Shaping an antibody against a snake venom phospholipase

The target is acidic phospholipase A2 PL-I from Walterinnesia aegyptia: HLGQFNNMIKCTIPGSTPWWDFSDYGCYCGYGGSGTPVDQLDRCCQTHDNCYTEAQKFSGCSPYTRKYSYECSEGTLTCKSDNDECAAFVCNCDRSAAICFARAPYNSNNVDIDLEAHCQ

The starting binder is an antibody Fv: VH: QVQLVQSGAEVKKPGSSVKVSCKASGYNFRRYDLSWVRQAPGQGLEWIGGIINKFGFINYNAKFQGRVTITVDKSTTTAYMELSSLRSEDTAVYFCARPNRSPDLGRLDVWGQGTTVTVSS VL: DIQMTQSPSSLSASVGDRVTITCKASQSIDDNLAWYQQKPGKAPKFLIYADGSRASGVPDRFSGSGSGTDFTLTISSLQPEDFATYFCQQDDFVSITFGQGTKLEIK

Predicted complex (target, then binder):
Amino acid sequence: HLGQFNNMIKCTIPGSTPWWDFSDYGCYCGYGGSGTPVDQLDRCCQTHDNCYTEAQKFSGCSPYTRKYSYECSEGTLTCKSDNDECAAFVCNCDRSAAICFARAPYNSNNVDIDLEAHCQ
Amino acid sequence: QVQLVQSGAEVKKPGSSVKVSCKASGYNFRRYDLSWVRQAPGQGLEWIGGIINKFGFINYNAKFQGRVTITVDKSTTTAYMELSSLRSEDTAVYFCARPNRSPDLGRLDVWGQGTTVTVSS
Amino acid sequence: DIQMTQSPSSLSASVGDRVTITCKASQSIDDNLAWYQQKPGKAPKFLIYADGSRASGVPDRFSGSGSGTDFTLTISSLQPEDFATYFCQQDDFVSITFGQGTKLEIK
Repeated sequence: HLGQFNNMIKCTIPGSTPWWDFSDYGCYCGYGGSGTPVDQLDRCCQTHDNCYTEAQKFSGCSPYTRKYSYECSEGTLTCKSDNDECAAFVCNCDRSAAICFARAPYNSNNVDIDLEAHCQ
Repeated sequence: QVQLVQSGAEVKKPGSSVKVSCKASGYNFRRYDLSWVRQAPGQGLEWIGGIINKFGFINYNAKFQGRVTITVDKSTTTAYMELSSLRSEDTAVYFCARPNRSPDLGRLDVWGQGTTVTVSS
Repeated sequence: DIQMTQSPSSLSASVGDRVTITCKASQSIDDNLAWYQQKPGKAPKFLIYADGSRASGVPDRFSGSGSGTDFTLTISSLQPEDFATYFCQQDDFVSITFGQGTKLEIK
């Protein structure tokens, strides 16, 4: 569920506003999904986009709305064992991205770039 | 000059359908999500549904599931909301709205002018 | 489904007053809450997020606070232009729920 993904990012990056900070960055974070990723953070987003595409191959699996079971405790992010195949896959897509975002540098110059000029 | 311009007022009979258009201009339509919100006379705001344009994903308020269809024509940058099986309680002003890129999610700060739909027996 | 309950439903106040409007969620929404102002015959206008982040041009007299289930919009010194209806709104990134509104009237 996208709301759960947002909360995972808040867990790995306390004080962030994830739906804003990562909703319009590079070629892949938020809107868009083409071209060469502009940096490490954009590559995190590309990998997450591809993970969601794979999740949708499961029957009846919507990564945007599928609620999964997870825990965030003292910055440790865990997907629980009581998830079905769809929920487990989506949970791990989101967990991997939240961890990836926390390690990647954030470059304000890559916010709101011209997608037509840079993402072909 | 970001604008959302909606189609004109409509008067409908119970049991019929209405299709409201929302023409977007002044921005890259594909970069932003879009929501539909209505307001009955003297009442509060009610979210109908929305489009996550990046994924082409459309979600509806469960109250309207099965009666509402949201579509997009990307070539004309126009969104549509069609509500079927109309009842008198569907009389309302219908708005389209989009978020901006400020730090807050879920913030709808560009609104269409509204479309009045009147359902009368 | 998350329900949003506002208090009060209406409020009379004078210019210069401090007013507080509350919003309660039926379950925890962390800090994912926004406040809107609506004047008669106009579309709603986003004001402030629960974390205190204001829209461009919103005066400092508007403040937002709260987390979990209990949220507050405070106007520290009412101005004539502040008489309007106020809505809270939650957003879980895929759906939106509004409170029923609070009408703020001039005394």

The site spans the target's N-terminal residues, the aromatic pair Trp19 and Trp20, and loops bearing Asp24, Tyr31, Tyr64 and Asp112. Target residues have no prefix, while H: and L: mark the antibody's heavy and light chains, each numbered sequentially. All structures and binding effects here come from computation, not from experiment.

At the start, CDR-H1 lies against Tyr31, CDR-H2 reaches Asp49 and Tyr64, and CDR-L3 covers the N-terminus. In CDR-H3, H:Arg101 forms salt bridges with Asp24 and Asp112. Each round mutates the reference, meaning the best design so far, and is compared with it.

Problem 1. What does H:Asn28Trp/H:Asn53Ile/L:Asn32Trp do to the starting design?

Solution. Predicted affinity is lower, so the starting design remains the reference. H:Asn28 has no steady contact, H:Asn53 grazes Tyr31, and L:Asn32 brushes Asn6 and Trp19. Larger hydrophobic groups may fit these margins poorly, but the variant cannot be placed reliably on the target, leaving its contacts unknown.

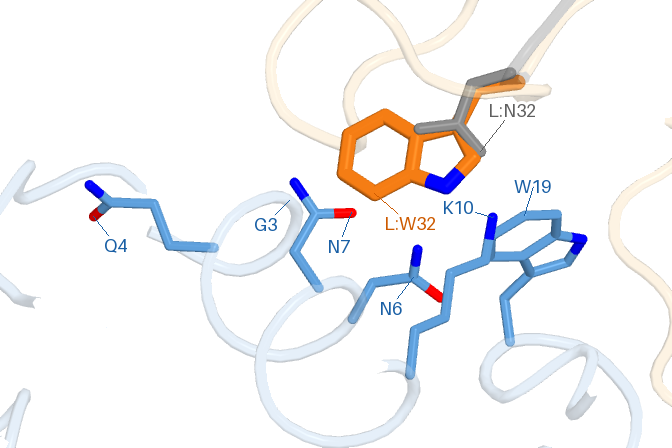
L:Asn32Trp is overlaid on the earlier pose near Asn6, Lys10 and Trp19, with the old side chain gray, the new one orange and target residues blue. In every panel, a dashed line is a polar contact in that particular model; some don't hold up in repeat predictions, and the text doesn't count them.

Problem 2. How does H:Leu105Pro, in CDR-H3, fare?

Solution. It underperforms in silico and is dropped. The leucine has no lasting target contact and the variant's pose is uncertain, so contacts do not explain the result. Proline restricts the backbone and might distort the loop.

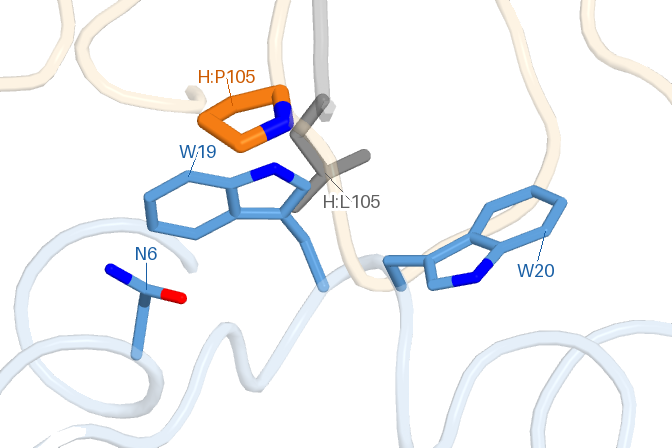
H:Leu105Pro is laid onto the earlier pose, with Asn6, Trp19 and Trp20.

Problem 3. What follows from H:Arg31Met in CDR-H1?

Solution. The calculation disfavors it, and arginine stays. In the reference, H:Arg31 rests against Tyr31 and Leu115. Methionine is also long and flexible, yet yields no dependable pose, suggesting that the flat, charged end of arginine matters.

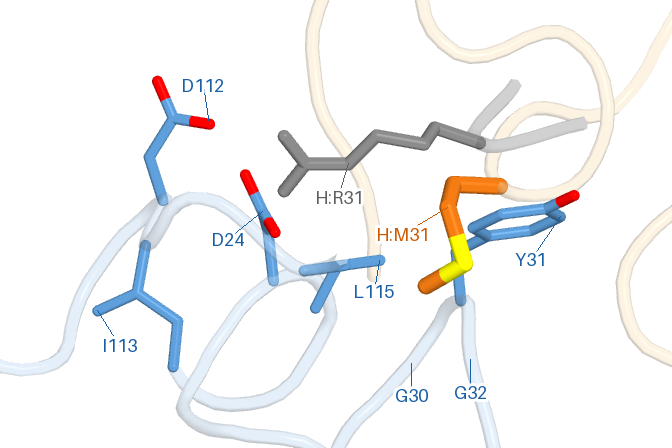
H:Arg31Met is superimposed on the earlier pose near Asp24, Tyr31 and Leu115.

Problem 4. How does H:Arg30Tyr/L:Asn32Ile/L:Val94Ser compare with the reference?

Solution. Its predicted affinity is lower, and none of it is kept. H:Arg30 lies against Tyr31, L:Asn32 is peripheral, and L:Val94 meets His1 and Leu2. The new contacts are unresolved. Polar serine may be a poor partner for Leu2, though the other mutations could equally be responsible.

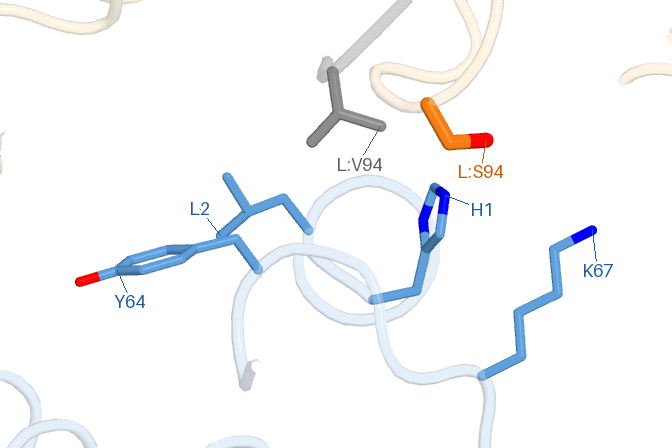
L:Val94Ser is placed on the earlier pose beside His1, Leu2 and Tyr64.

Problem 5. What is the effect of L:Val94Tyr alone?

Solution. This variant underperforms in silico, so valine is retained. No trustworthy pose shows where the tyrosine goes. The space beside His1 and Leu2 plausibly suits a compact nonpolar group better than a long aromatic one.

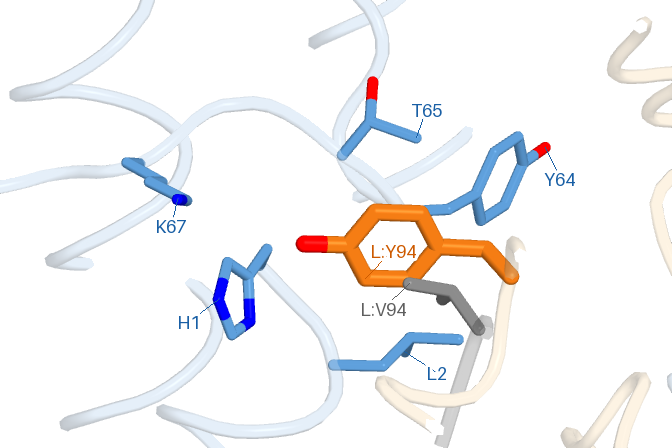
L:Val94Tyr is shown with His1, Leu2, Tyr64 and Thr65.

Problem 6. Where does H:Arg31His/H:Asn53Tyr/H:Leu105Tyr stand?

Solution. It is disfavored by the calculation and set aside. Rings enter all three heavy-chain CDRs, and the binding geometry becomes uncertain. Of the replaced residues, only H:Arg31 has substantial contacts, with Tyr31 and Leu115. A cost from losing it would agree with round 3, but is not isolated here.

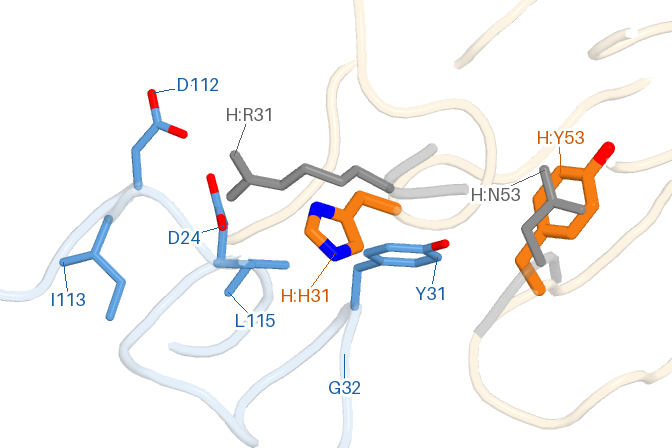
H:Arg31His/H:Asn53Tyr is overlaid on the earlier pose near Tyr31, Asp112 and Leu115.

Problem 7. What happens with H:Asn53Glu/H:Phe57Val/L:Phe93Leu?

Solution. Predicted affinity falls, and the reference holds. H:Phe57 leans on Tyr64 and Thr65, while L:Phe93 covers Leu2, Gly3 and Trp19. Smaller aliphatic groups may cover these surfaces less well, and glutamate adds negative charge near Tyr31. Without a reliable pose, either explanation is tentative.

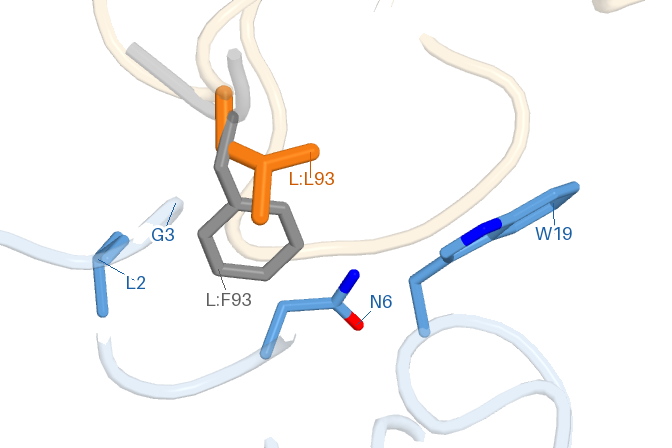
L:Phe93Leu appears with Leu2, Gly3, Asn6 and Trp19.

Problem 8. How does the calculation treat H:Leu105Ser/L:Asp92Leu?

Solution. It disfavors the pair, which is discarded. H:Leu105 has no steady partner, whereas L:Asp92 sits against His1. An acidic group may suit the target's polar N-terminus better than leucine does, but neither new side chain can be located with confidence.

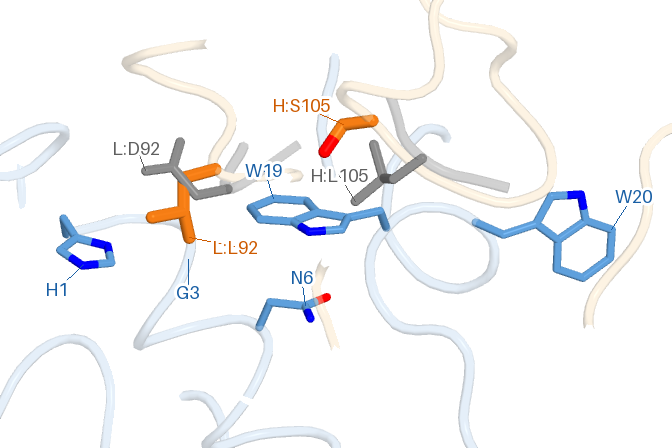
L:Asp92Leu/H:Leu105Ser is drawn with His1, Gly3, Trp19 and Trp20.

Problem 9. What comes of H:Arg30Asp/H:Phe57Tyr/H:Leu105Met?

Solution. The combination underperforms in silico and is not adopted. It reverses a charge beside Tyr31, adds a hydroxyl to the ring touching Tyr64 and Thr65, and changes a CDR-H3 residue without steady contacts. No clear pose emerges. Repulsion between aspartate and the acidic target is one possible cause.

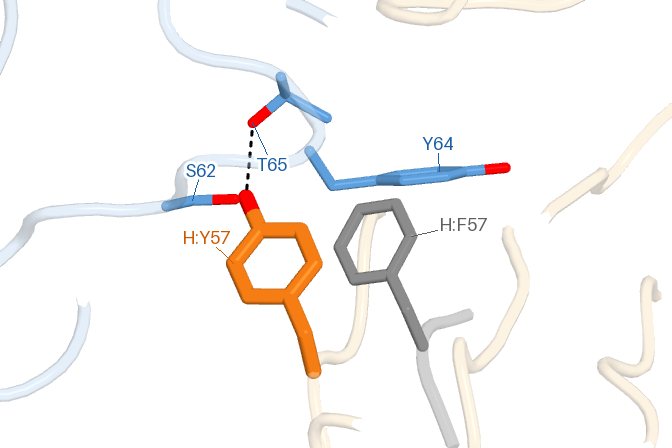
H:Phe57Tyr is shown beside Ser62, Tyr64 and Thr65.

Problem 10. How does H:Ile52Leu/H:Lys54Ala, in CDR-H2, fare?

Solution. Predicted affinity is much higher, and this becomes the reference. H:Lys54 touched Gly30, hydrogen-bonded to the Gly32 backbone and formed a salt bridge with Asp49. H:Ala54 instead nestles against Ser23, and its backbone hydrogen-bonds to that of Tyr31. H:Leu52, like the isoleucine, only skims Leu2.

The pose shifts, and H:Arg30 gains salt bridges with Asp24 and Asp112. A short side chain may let the loop settle differently, although the two mutations are not tested separately. Giving up a salt bridge can be worthwhile when the wider interface rearranges.

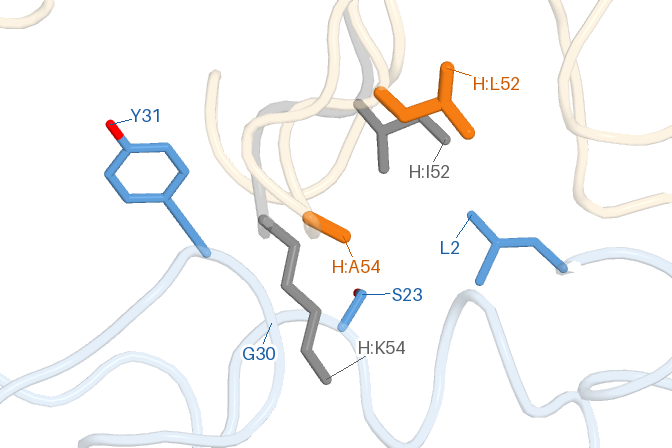
H:Ile52Leu/H:Lys54Ala is shown with Leu2, Ser23, Gly30 and Tyr31, the old binder laid onto the new pose.

Problem 11. What does H:Phe57Leu do to this reference?

Solution. It underperforms by a wide margin in silico, so phenylalanine stays. The ring still rests on Tyr64 and Thr65 in the shifted pose, while the leucine variant has no convincing placement. Since leucine is also hydrophobic, the size and flat face of the ring probably matter.

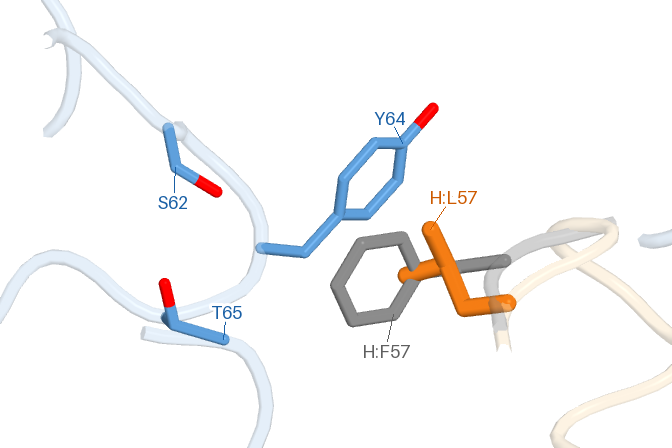
H:Phe57Leu appears next to Ser62, Tyr64 and Thr65.

Problem 12. What is the result of H:Arg31Met/H:Arg101Tyr?

Solution. The calculation strongly disfavors it, and both arginines remain. H:Arg31 now lies along Trp20 and Asp24 and hydrogen-bonds to the Trp20 backbone, while H:Arg101 only grazes Trp19. The variant's contacts are uncertain, but methionine's side chain cannot donate a hydrogen bond, and losing positive charge may hurt against this acidic surface.

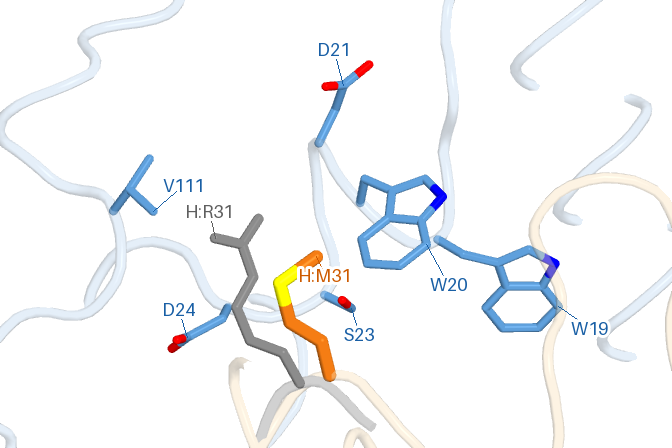
H:Arg31Met is drawn with Trp19, Trp20, Asp21 and Asp24.

Problem 13. How does H:Phe55Leu/H:Phe57Ile compare?

Solution. Predicted affinity is far lower, and the pair is rejected. H:Phe55 touches Leu2 and Tyr64, and H:Phe57 touches Tyr64 and Thr65. With both rings gone, no reliable pose is found. Lost aromatic packing is a likely cause, though round 11 suggests that changing H:Phe57 could suffice.

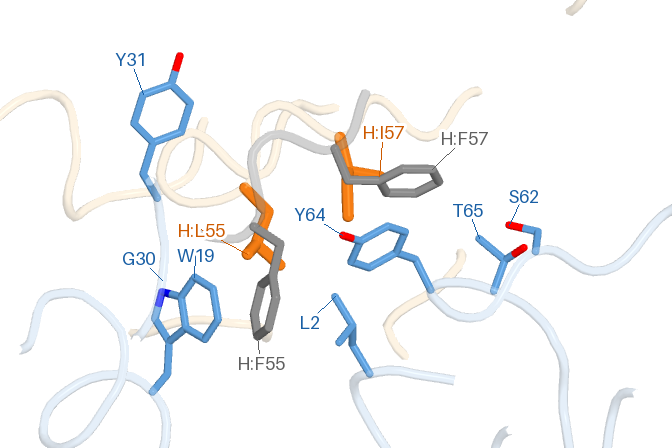
H:Phe55Leu/H:Phe57Ile is shown with Leu2, Tyr31, Tyr64 and Thr65.

Problem 14. What happens with H:Ala54Gly/L:Val94Leu/L:Ile96Ser?

Solution. This set badly underperforms in silico, leaving the reference unchanged. H:Ala54 meets Ser23 and Tyr31, L:Val94 contacts His1, Leu2 and Thr65, and L:Ile96 has no steady target partner. The new arrangement is unresolved. Glycine may loosen CDR-H2, or the light-chain mutations may reshape CDR-L3.

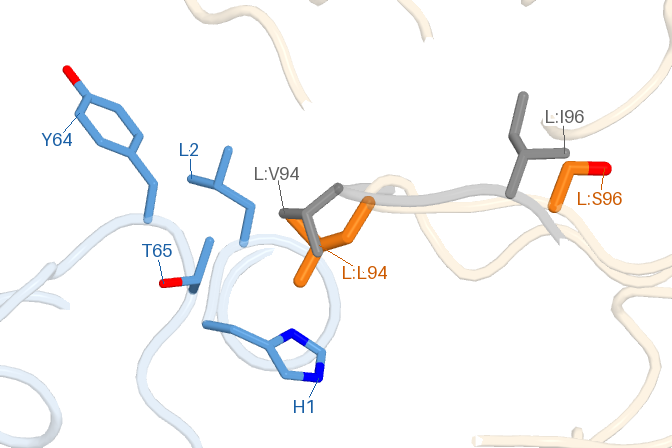
L:Val94Leu/L:Ile96Ser appears with His1, Leu2, Tyr64 and Thr65.

Problem 15. Where does H:Ala54Ile/L:Asp92Leu/L:Phe93Arg stand?

Solution. It is heavily disfavored by the calculation and goes no further. Isoleucine could crowd alanine's place by Ser23 and Tyr31, leucine removes the charge beside His1, and arginine replaces a ring spread over Leu2, Gly3, Asn6 and Trp19. Any of these might contribute, and there is no dependable pose to distinguish them.

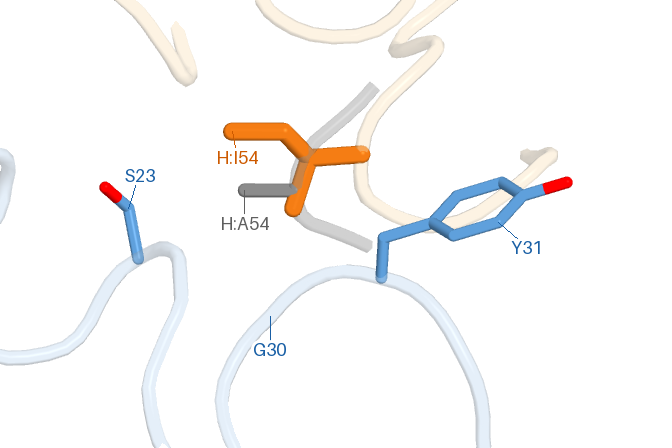
H:Ala54Ile is drawn beside Ser23, Gly30 and Tyr31.

Problem 16. What follows from H:Pro99Ile in CDR-H3?

Solution. It outperforms the reference in silico and takes its place. Neither proline nor isoleucine steadily touches the target. Further along the loop, however, H:Ser102 gains contact with Trp20, and H:Asp104 forms a salt bridge with Lys10. The effect seems indirect, perhaps because removing proline lets the loop adjust.

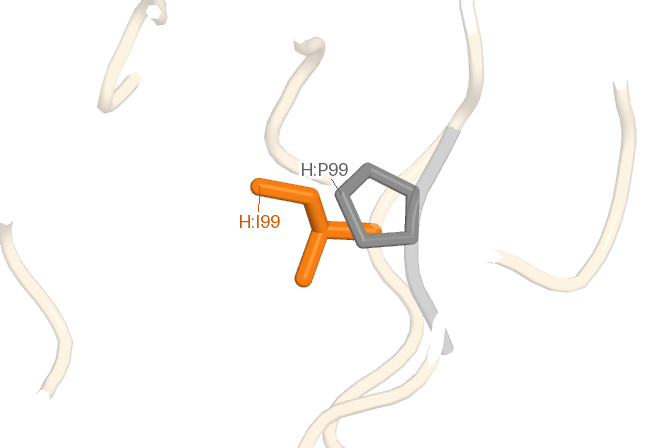
H:Pro99Ile is shown with no target residue close enough to draw.

Problem 17. What is the effect of H:Leu52Val/H:Asn53Gln/H:Ser102Arg?

Solution. Predicted affinity is higher, and all three mutations are kept. H:Val52 and H:Gln53 just brush Leu2 and Tyr31, respectively, as their predecessors did. H:Arg102 keeps the contact with Trp20, where a long cationic side chain may suit the indole ring. H:Phe55 also gains packing against His48 and Tyr52, possibly through an adjustment of CDR-H2. No single mutation can be credited.

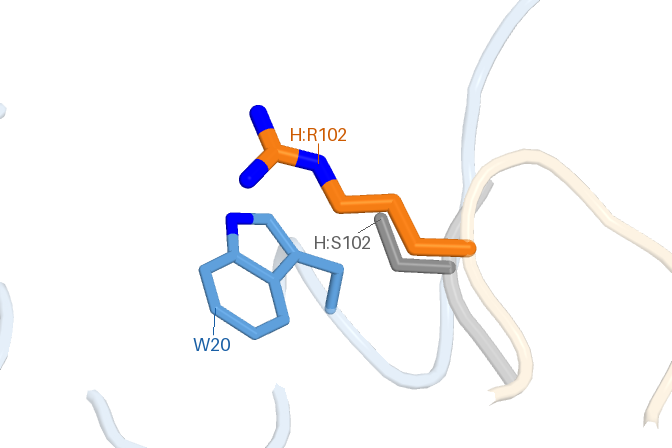
H:Ser102Arg is shown beside Trp20.

The round 17 design is the best overall, with predicted affinity far above the start and a confidently modelled interface: VH: QVQLVQSGAEVKKPGSSVKVSCKASGYNFRRYDLSWVRQAPGQGLEWIGGIVQAFGFINYNAKFQGRVTITVDKSTTTAYMELSSLRSEDTAVYFCARINRRPDLGRLDVWGQGTTVTVSS VL: DIQMTQSPSSLSASVGDRVTITCKASQSIDDNLAWYQQKPGKAPKFLIYADGSRASGVPDRFSGSGSGTDFTLTISSLQPEDFATYFCQQDDFVSITFGQGTKLEIK

It differs from the start by H:Ile52Val/H:Asn53Gln/H:Lys54Ala/H:Pro99Ile/H:Ser102Arg, with the light chain unchanged.

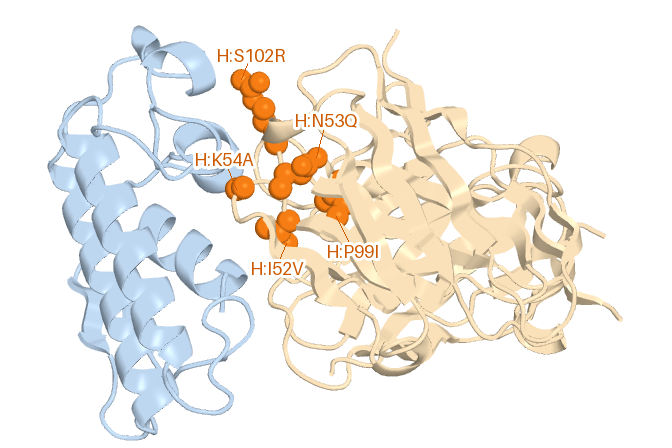
The final complex shows the target in pale blue, the binder in pale orange and side chains that differ from the start as orange spheres.

Against this target, the predictions favor aromatic rings on the hydrophobic surfaces: H:Phe55 among Leu2, His48, Tyr52 and Tyr64, H:Phe57 on Tyr64 and Thr65, and L:Phe93 between the N-terminal helix and Trp19. Compact L:Val94 and acidic L:Asp92 flank His1.

They also favor complementary charge and long basic side chains. H:Arg30 pairs with Asp24 and Asp112, H:Arg31 lies by Trp20 and Asp24, H:Arg101 and H:Arg102 rest on Trp19 and Trp20, and H:Asp104 pairs with Lys10. Loop fit appears to count too, with small H:Ala54 bonding to the Tyr31 backbone and H:Ile99 preferred over proline.

The clearest things to avoid, each disfavored by the calculation as a single mutation, are H:Phe57Leu, H:Arg31Met, L:Val94Tyr and H:Leu105Pro. Evidence against removing the other interface phenylalanines, reversing the charge of H:Arg30 or adding bulky hydrophobic groups at the margins comes from combined mutations and is less certain.